# Minibinder variants against a bacterial antibiotic biosynthesis monooxygenase

Target, a bacterial antibiotic biosynthesis monooxygenase: MLVSAITTWEGTPAAIEQVIVGSRDAAPIHERLGARNPRLMRSFAGGDMDRVEYMIDFDSFEACGAFTDAMMADEWFQGMTAAVAAAYPDLKNCGTRFAYDAI

Starting minibinder: MISKKEMYELKEESREENGGFPLRFRAEFEKDGEEYEFLIVLFEGKIYAAIYDENDDAVFATSEDDTFSTFADAFKLVEDRLK

Every structure and every effect on binding described here was predicted by computation, and none was measured.

## 1. F71I and E79K

Both mutations fell in the binder's second helix. F71 lay against target G65, T68 and D69, while E79 touched target F61 and hydrogen-bonded to the backbone of target E62. With F71I and E79K, the binder likely ranked below the starting design, which was retained.

The variant could not be placed reliably on the target. Either the lost aromatic ring or the reversed charge may have been responsible.

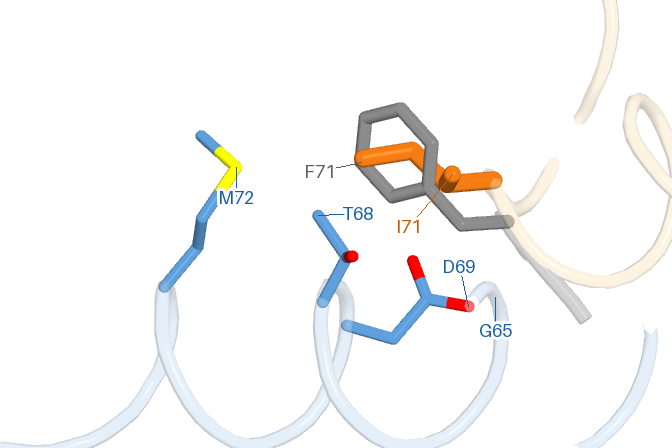
F71I beside target G65, T68, D69 and M72, with the old side chain gray, the new one orange and target residues blue. Each close-up shows one of several predicted models, with close polar atoms joined by dashes; a bond that most other predictions lack is treated as absent in the text.

## 2. R24F

R24, in the binder's first strand, had no consistent contact with the target. R24F was expected to raise affinity and was carried forward.

The new ring only grazed target G95 and T96, but binder F21 gained contacts with target T81, V84 and N93. The benefit may therefore have been indirect, with the strand mutation helping the neighboring loop to settle against the target.

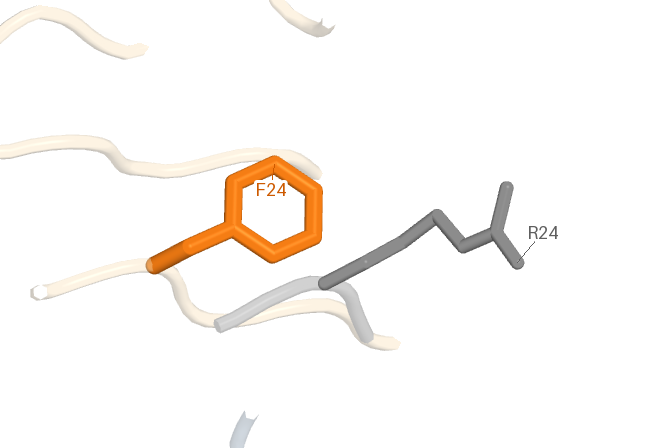
R24F, with the old binder laid onto the new pose and no target residue near enough to draw.

## 3. F71R and L82F

In the binder's second helix, F71 now touched target M72 as well as G65, T68 and D69, and L82 rested against target M1 and F61. Put simply, F71R with L82F was predicted to make the binder stick far less tightly, and the pair was dropped.

No dependable pose emerged. A charge in place of the closely packed F71 ring is a plausible cause, although extra bulk at position 82 could also have contributed.

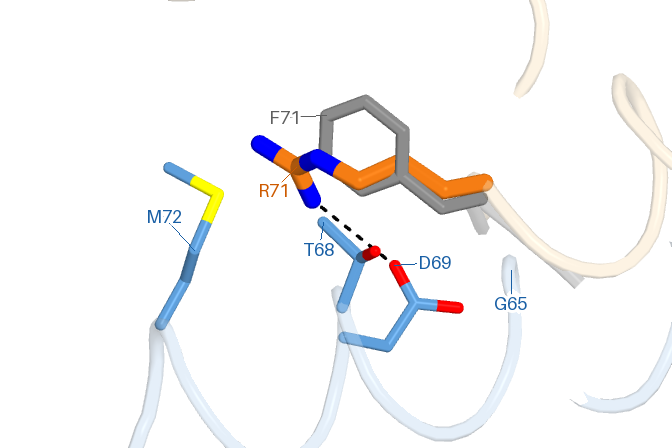
F71R with target G65, T68, D69 and M72.

## 4. F29Y

F29, in the binder's first strand, lay against target Y100. With F29Y, the binder likely ranked alongside the best design so far, and F29 was kept.

Tyrosine made the same contact, while binder E79 lost touch with target F61. The added hydroxyl found no hydrogen-bond partner on the target, which suggests that the ring common to both residues was sufficient.

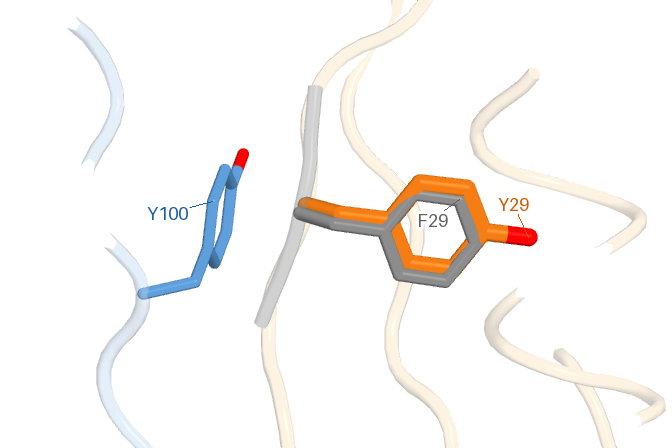
F29Y next to target Y100.

## 5. L42K and A72K

Binder L42, in the second strand, touched target M72. Binder A72, in the second helix, touched target A66 and hydrogen-bonded through its backbone to target D69. Together, L42K and A72K were expected to raise affinity, and both were adopted.

The lysines preserved those contacts, and K72 added a salt bridge to target E62. Elsewhere, binder K11, R15 and G19 gained contacts with target C94, K92 and A85, respectively, while binder E30 lost a backbone hydrogen bond to target Y100. Charge pairing is an attractive explanation, but neither lysine was tested alone.

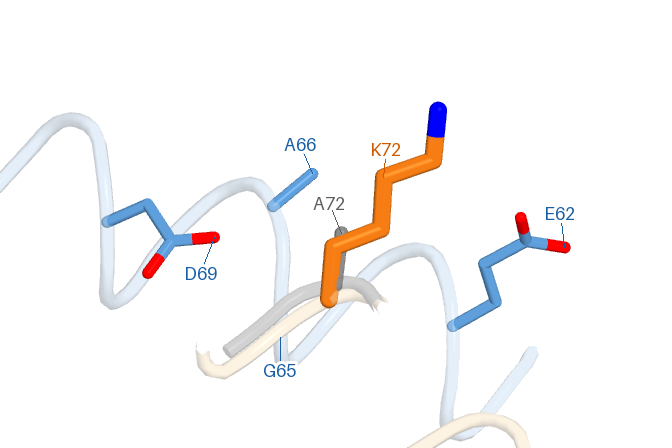
A72K with target E62, G65, A66 and D69.

## 6. A27G and F71T

A27, in the binder's first strand, touched target F98, and F71 covered the target helix at G65, T68, D69 and M72. A27G with F71T was predicted to loosen the binder's grip, so the variant was set aside.

G27 made no lasting contact. T71 hydrogen-bonded to target G65 and D69 but no longer reached M72. The new polar bonds may not have repaid the loss of a broad nonpolar surface, though this variant could not separate the two mutations.

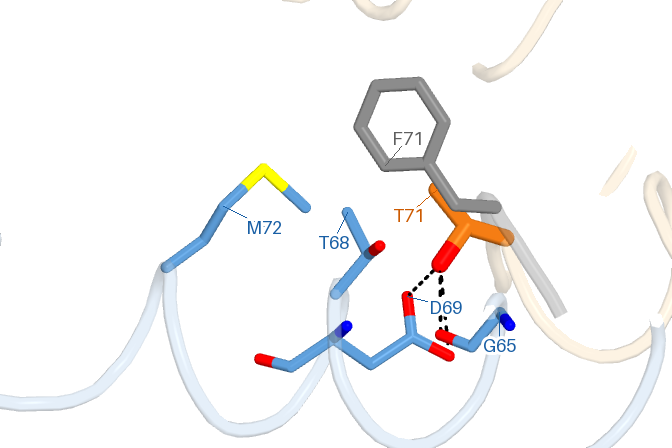
F71T against target G65, T68, D69 and M72.

## 7. R15E and N18T

In the binder's first helix, R15 touched target Y88 and hydrogen-bonded to the backbone of N93, but also sat against the like-charged target K92. Binder N18 had no stable contact. With R15E and N18T, the binder likely ranked above the best design so far, and both were carried forward.

E15 lay against target Y88 and hydrogen-bonded to it, while T18 merely brushed target A85. Binder G20 gained a backbone bond with target N93, as binder K11 and G19 lost their hydrogen bonds. Relief of repulsion near target K92 may have helped, but a contribution from T18 cannot be excluded.

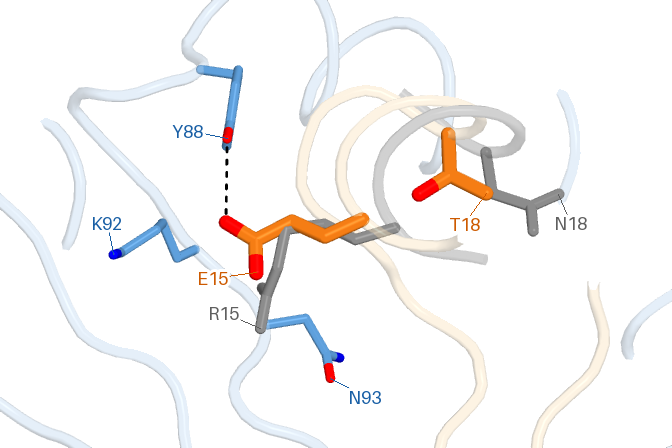
R15E and N18T with target Y88, K92 and N93.

## 8. P22Q

P22, in the loop before the binder's first strand, rested on target N93. P22Q was expected to lower affinity, and proline stayed.

Glutamine hydrogen-bonded to the backbone of target N93 and touched C94, but binder E15 lost target Y88 and binder F24 lost target G95. Proline restricts the backbone and may have held the loop in a shape that supported the contacts on either side.

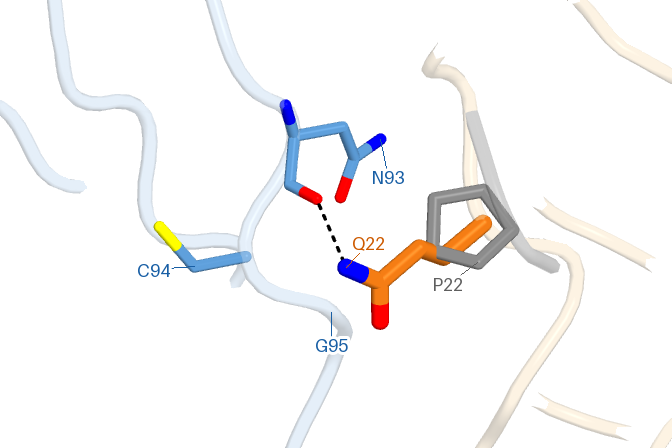
P22Q near target N93, C94 and G95.

## 9. G20Q

G20, in the same binder loop, shared a backbone hydrogen bond with target N93. In short, G20Q was predicted to make the binder stick less tightly, and it was not kept.

Q20 touched target Y88, but the backbone bond disappeared, along with the contacts from binder E15 to Y88 and from binder F24 to target G95. Glycine may allow a turn that is difficult for a residue with a side chain.

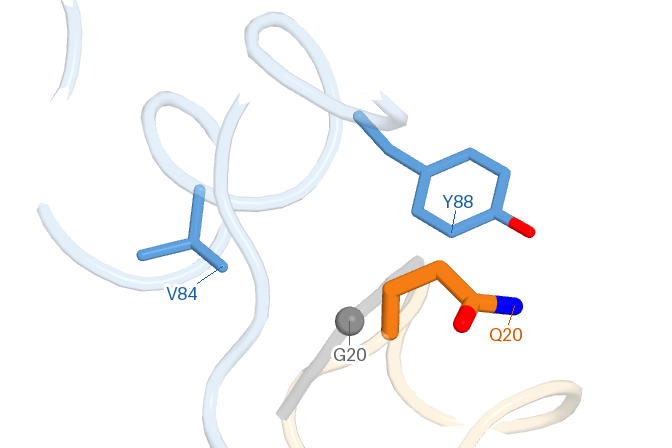
G20Q with target V84 and Y88.

## 10. F24A and L82I

By now binder F24 lay against target G95 and paired its backbone with target T96, while binder L82 touched target M1, F61 and Y100. With F24A and L82I, the binder likely ranked below the best design so far, and neither was adopted.

A24 had no persistent contact, and I82 reached only target F61. Binder F21 also lost target W9, and binder E15 lost target Y88. Reduced packing at either mutated site could account for the result.

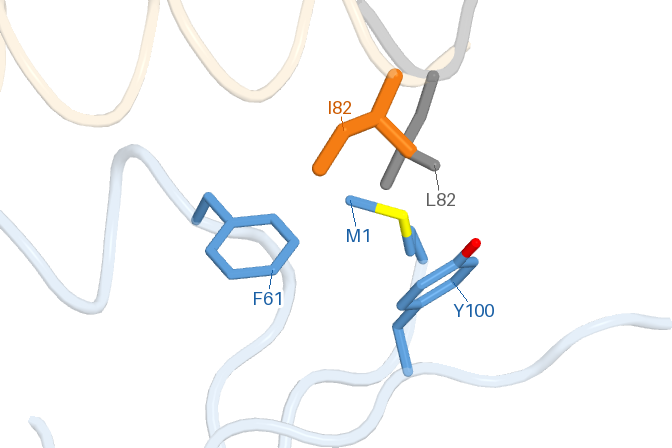
L82I with target M1, F61 and Y100.

## 11. R26D

R26, in the binder's first strand, formed backbone hydrogen bonds with target T96 and F98. R26D was expected to leave affinity about the same, so R26 remained.

Aspartate kept the strand pairing, as is reasonable for bonds made by the main chain. It also touched target R97, though without a salt bridge. Other contacts came and went, including the loss of target Y100 by binder L82, and these shifts may have offset one another.

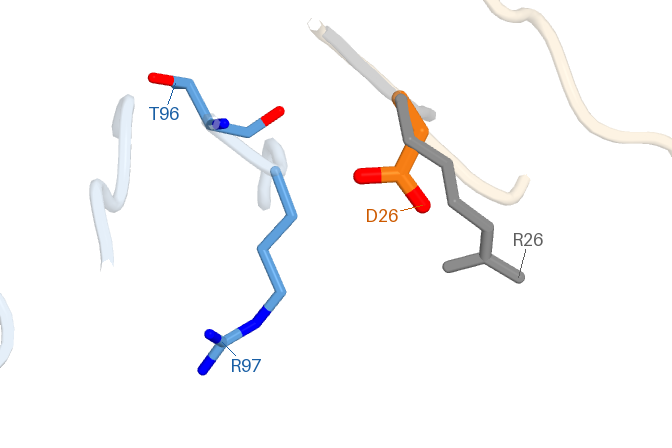
R26D beside target T96 and R97.

## 12. L82M

L82, near the end of the binder's second helix, sat against target M1, F61 and Y100. Put simply, L82M was predicted to make the binder stick more tightly, and it was carried forward.

M82 touched target F61 and Y100. Binder F38 gained contacts with target F61 and F98, while binder V78 lost F61 and binder F75 lost target C64. The flexible, unbranched methionine may have let this aromatic patch fit together more comfortably.

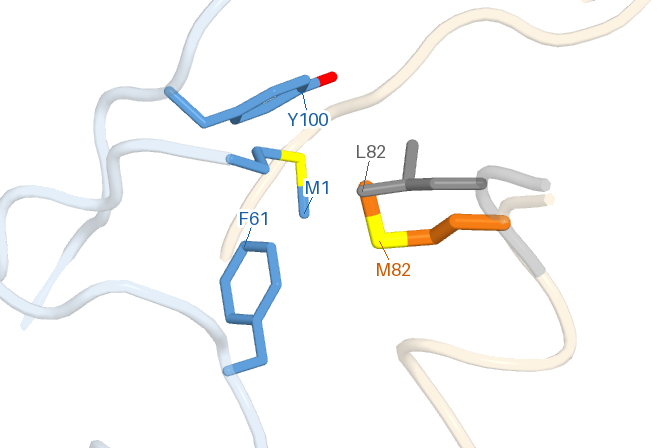
L82M among target M1, F61 and Y100.

## 13. T70F

T70, in the loop leading into the binder's second helix, only skimmed target D69. With T70F, the binder likely ranked far below the best design so far, and threonine was retained.

F70 made a backbone hydrogen bond to target D69, but its ring found nothing on the target to rest against. Binder E15 lost target Y88, and binder E28 lost its backbone bond to target Y100. These losses hint at a shifted pose, but the local contacts did not explain so large a drop.

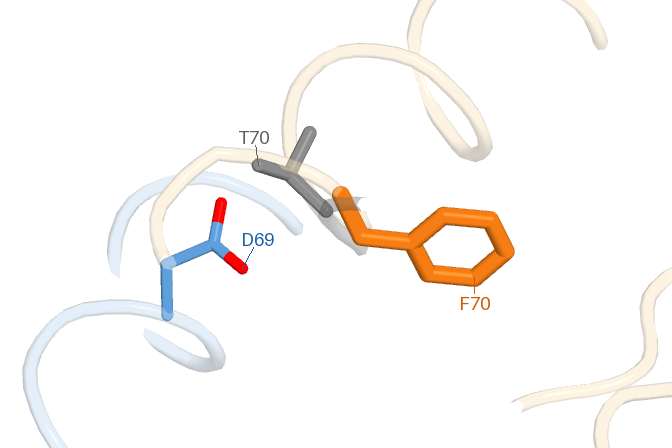
T70F next to target D69.

## 14. R26E and A27G

In the binder's first strand, R26 paired with the backbone of target T96 and F98, and A27 touched F98. R26E with A27G was expected to raise affinity, and both were adopted.

E26 kept the pairing and lay against target R97. G27 gave up its contact, and binder F21 lost target V84. Glutamate may complement R97 better than the shorter aspartate did, but no salt bridge appeared and the glycine could also have mattered. The contacts left the gain unexplained.

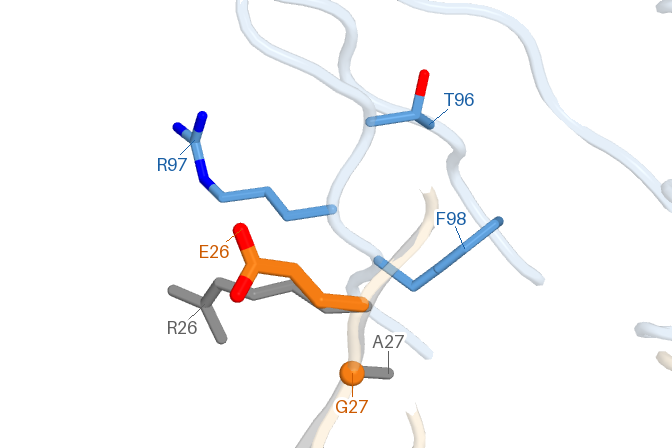
R26E and A27G along target T96, R97 and F98.

## 15. G19I

G19, in the loop after the binder's first helix, made only glancing contact with target V84, A85 and Y88. G19I was predicted to weaken the binder's hold, so glycine stayed.

Isoleucine settled against target A85 and Y88, but the hydrogen bonds from binder E15 to Y88 and from binder E28 to target Y100 were lost. The stiff, branched side chain may have gained its contacts at the expense of the wider fit.

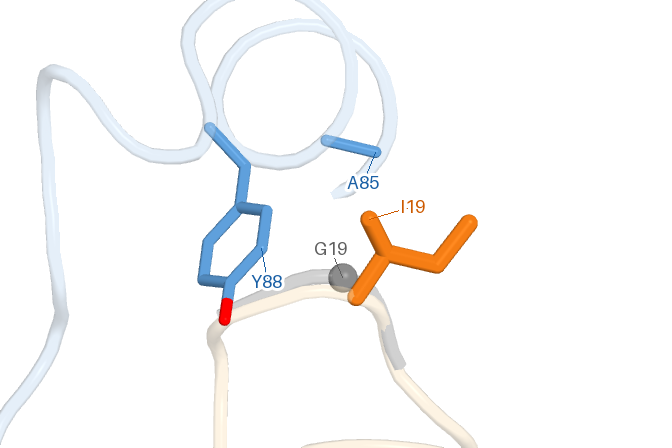
G19I with target A85 and Y88.

## 16. G19M and T70R

Both binder loop residues lay at the fringe of the interface, G19 near target V84, A85 and Y88, and T70 near target D69. With G19M and T70R, the binder likely ranked level with the best design so far, which was left unchanged.

M19 rested on target A85 and Y88, while R70 hardly reached D69. Binder E15 kept Y88 and gained a salt bridge with target K92. Methionine may be pliable enough to fit without displacing E15, although compensation by R70 is also possible.

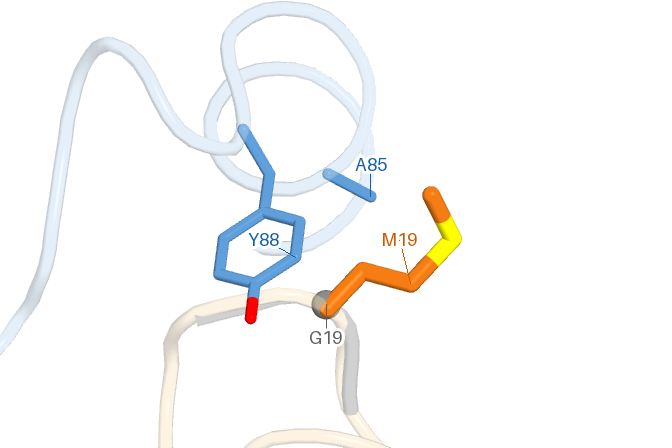
G19M beside target A85 and Y88.

## 17. G19W and K72A

Binder G19 lightly brushed target V84, A85 and Y88, and binder K72 formed the salt bridge with target E62. G19W with K72A was expected to lower affinity, and the pair was dropped.

W19 touched target A85 and Y88, while binder E15 and E28 lost their hydrogen bonds to the target. A72 kept target A66 and D69 but could not reach E62. Both a crowded loop and the missing charge pair are plausible causes.

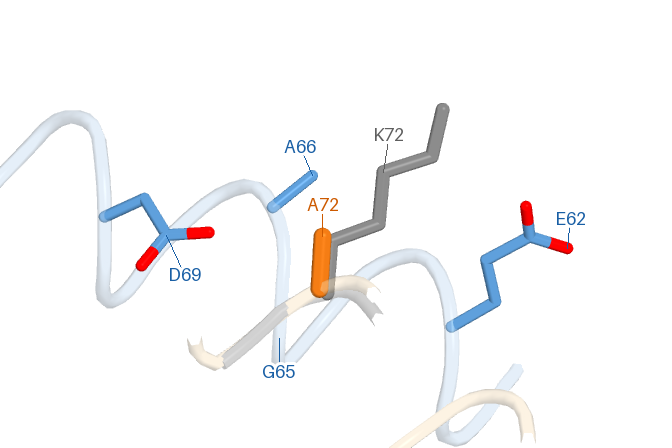
K72A with target E62, G65, A66 and D69.

## 18. G20Q

G20Q was tried again, now in a binder carrying L82M, R26E and A27G, where G20 still bonded to the backbone of target N93. The mutation was predicted to make this binder stick far less tightly, and it was not kept.

Q20 again exchanged that bond for contact with target Y88, which binder E15 lost. Binder K11 also lost its hydrogen bond to target C94. The same direction of effect in two backgrounds supports a need for glycine here.

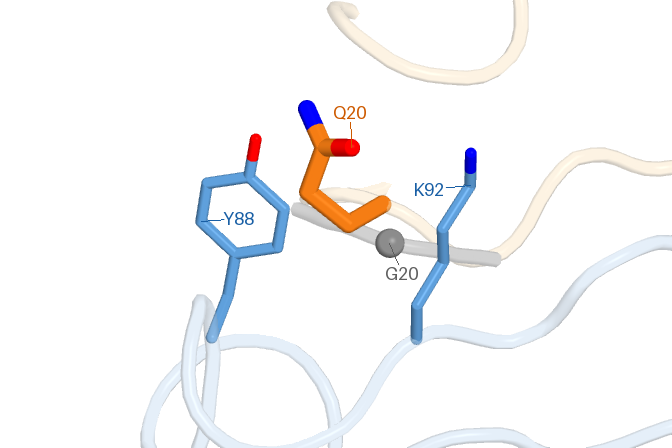
G20Q near target Y88 and K92.

## 19. G19L and F25Q

Binder G19 was just within reach of target V84, A85 and Y88, and F25, in the binder's first strand, lay across target T96 and F98. With G19L and F25Q, the binder likely ranked below the best design so far, and neither was adopted.

L19 touched target A85 and Y88, while Q25 kept only target F98. Binder E15 traded Y88 for a salt bridge with target K92, and binder E28 lost its bond to target Y100. The cost may have come from bulk in the loop, a polar group replacing the strand's ring, or both.

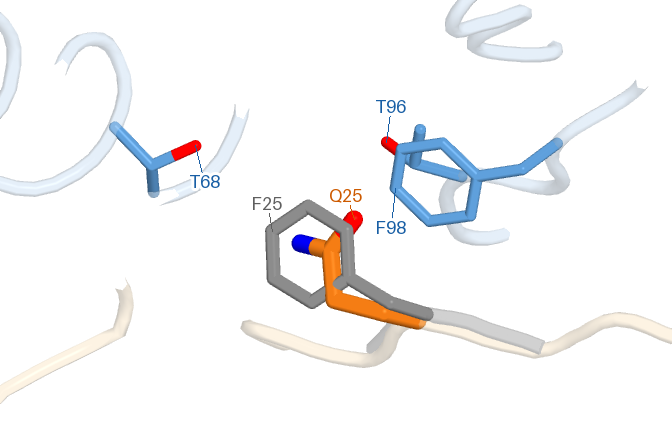
F25Q with target T68, T96 and F98.

## The final design and what the predictions favor

Variant 14 was the best overall and was predicted to bind far better than the start. It carried R15E, N18T, R24F, R26E, A27G, L42K, A72K and L82M, and its interface was modelled with confidence.

Final sequence: MISKKEMYELKEESEEETGGFPLFFEGEFEKDGEEYEFLIVKFEGKIYAAIYDENDDAVFATSEDDTFSTFKDAFKLVEDRMK

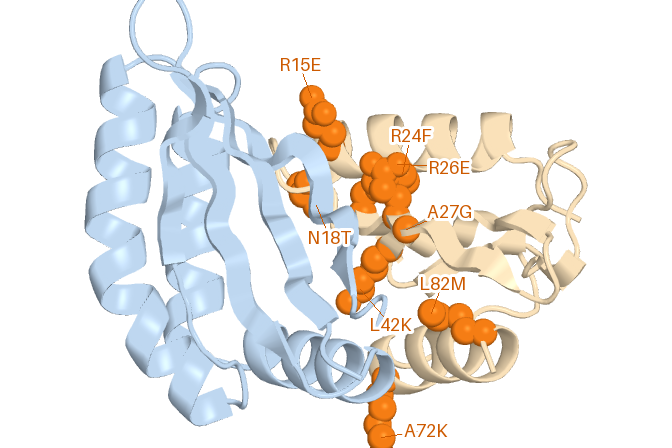
The whole final complex, with the target pale blue, the binder pale orange and the side chains that differ from the start as orange spheres.

The predictions favor a binder strand that pairs with target T96 and F98 through the backbone of positions 24 and 26, with a further backbone bond from position 28 to target Y100. Phenylalanine is favored over arginine at binder position 24, and the best strand continued with F25, E26 and G27, the last two supported only as a pair.

They also favor broad nonpolar cover of the target's helix and the neighboring aromatics. Binder F71 covers target G65, T68 and M72, binder F38 and F75 meet target F61 and F98, and a flexible methionine at position 82 meets target M1, F61 and Y100. At the edge of this patch, binder K72 pairs with target E62, though its predicted benefit came together with K42.

In the binder's first loop, the predictions favor G20 and P22 on either side of F21, whose ring sits among target W9, F77, M80, T81 and N93. Nearby, they favor an acidic residue at position 15 that hydrogen-bonds to target Y88. Once formed, that bond disappeared in every variant that ranked lower, although it may be a sign of good fit more than a cause.

The clearest mutations to avoid are G20Q and T70F, followed by P22Q and G19I. No larger residue tried at binder position 19 brought a predicted gain, and every variant that removed binder F24, F25 or F71 ranked lower, albeit always with a second mutation. New local contacts tended not to pay when established ones were lost elsewhere.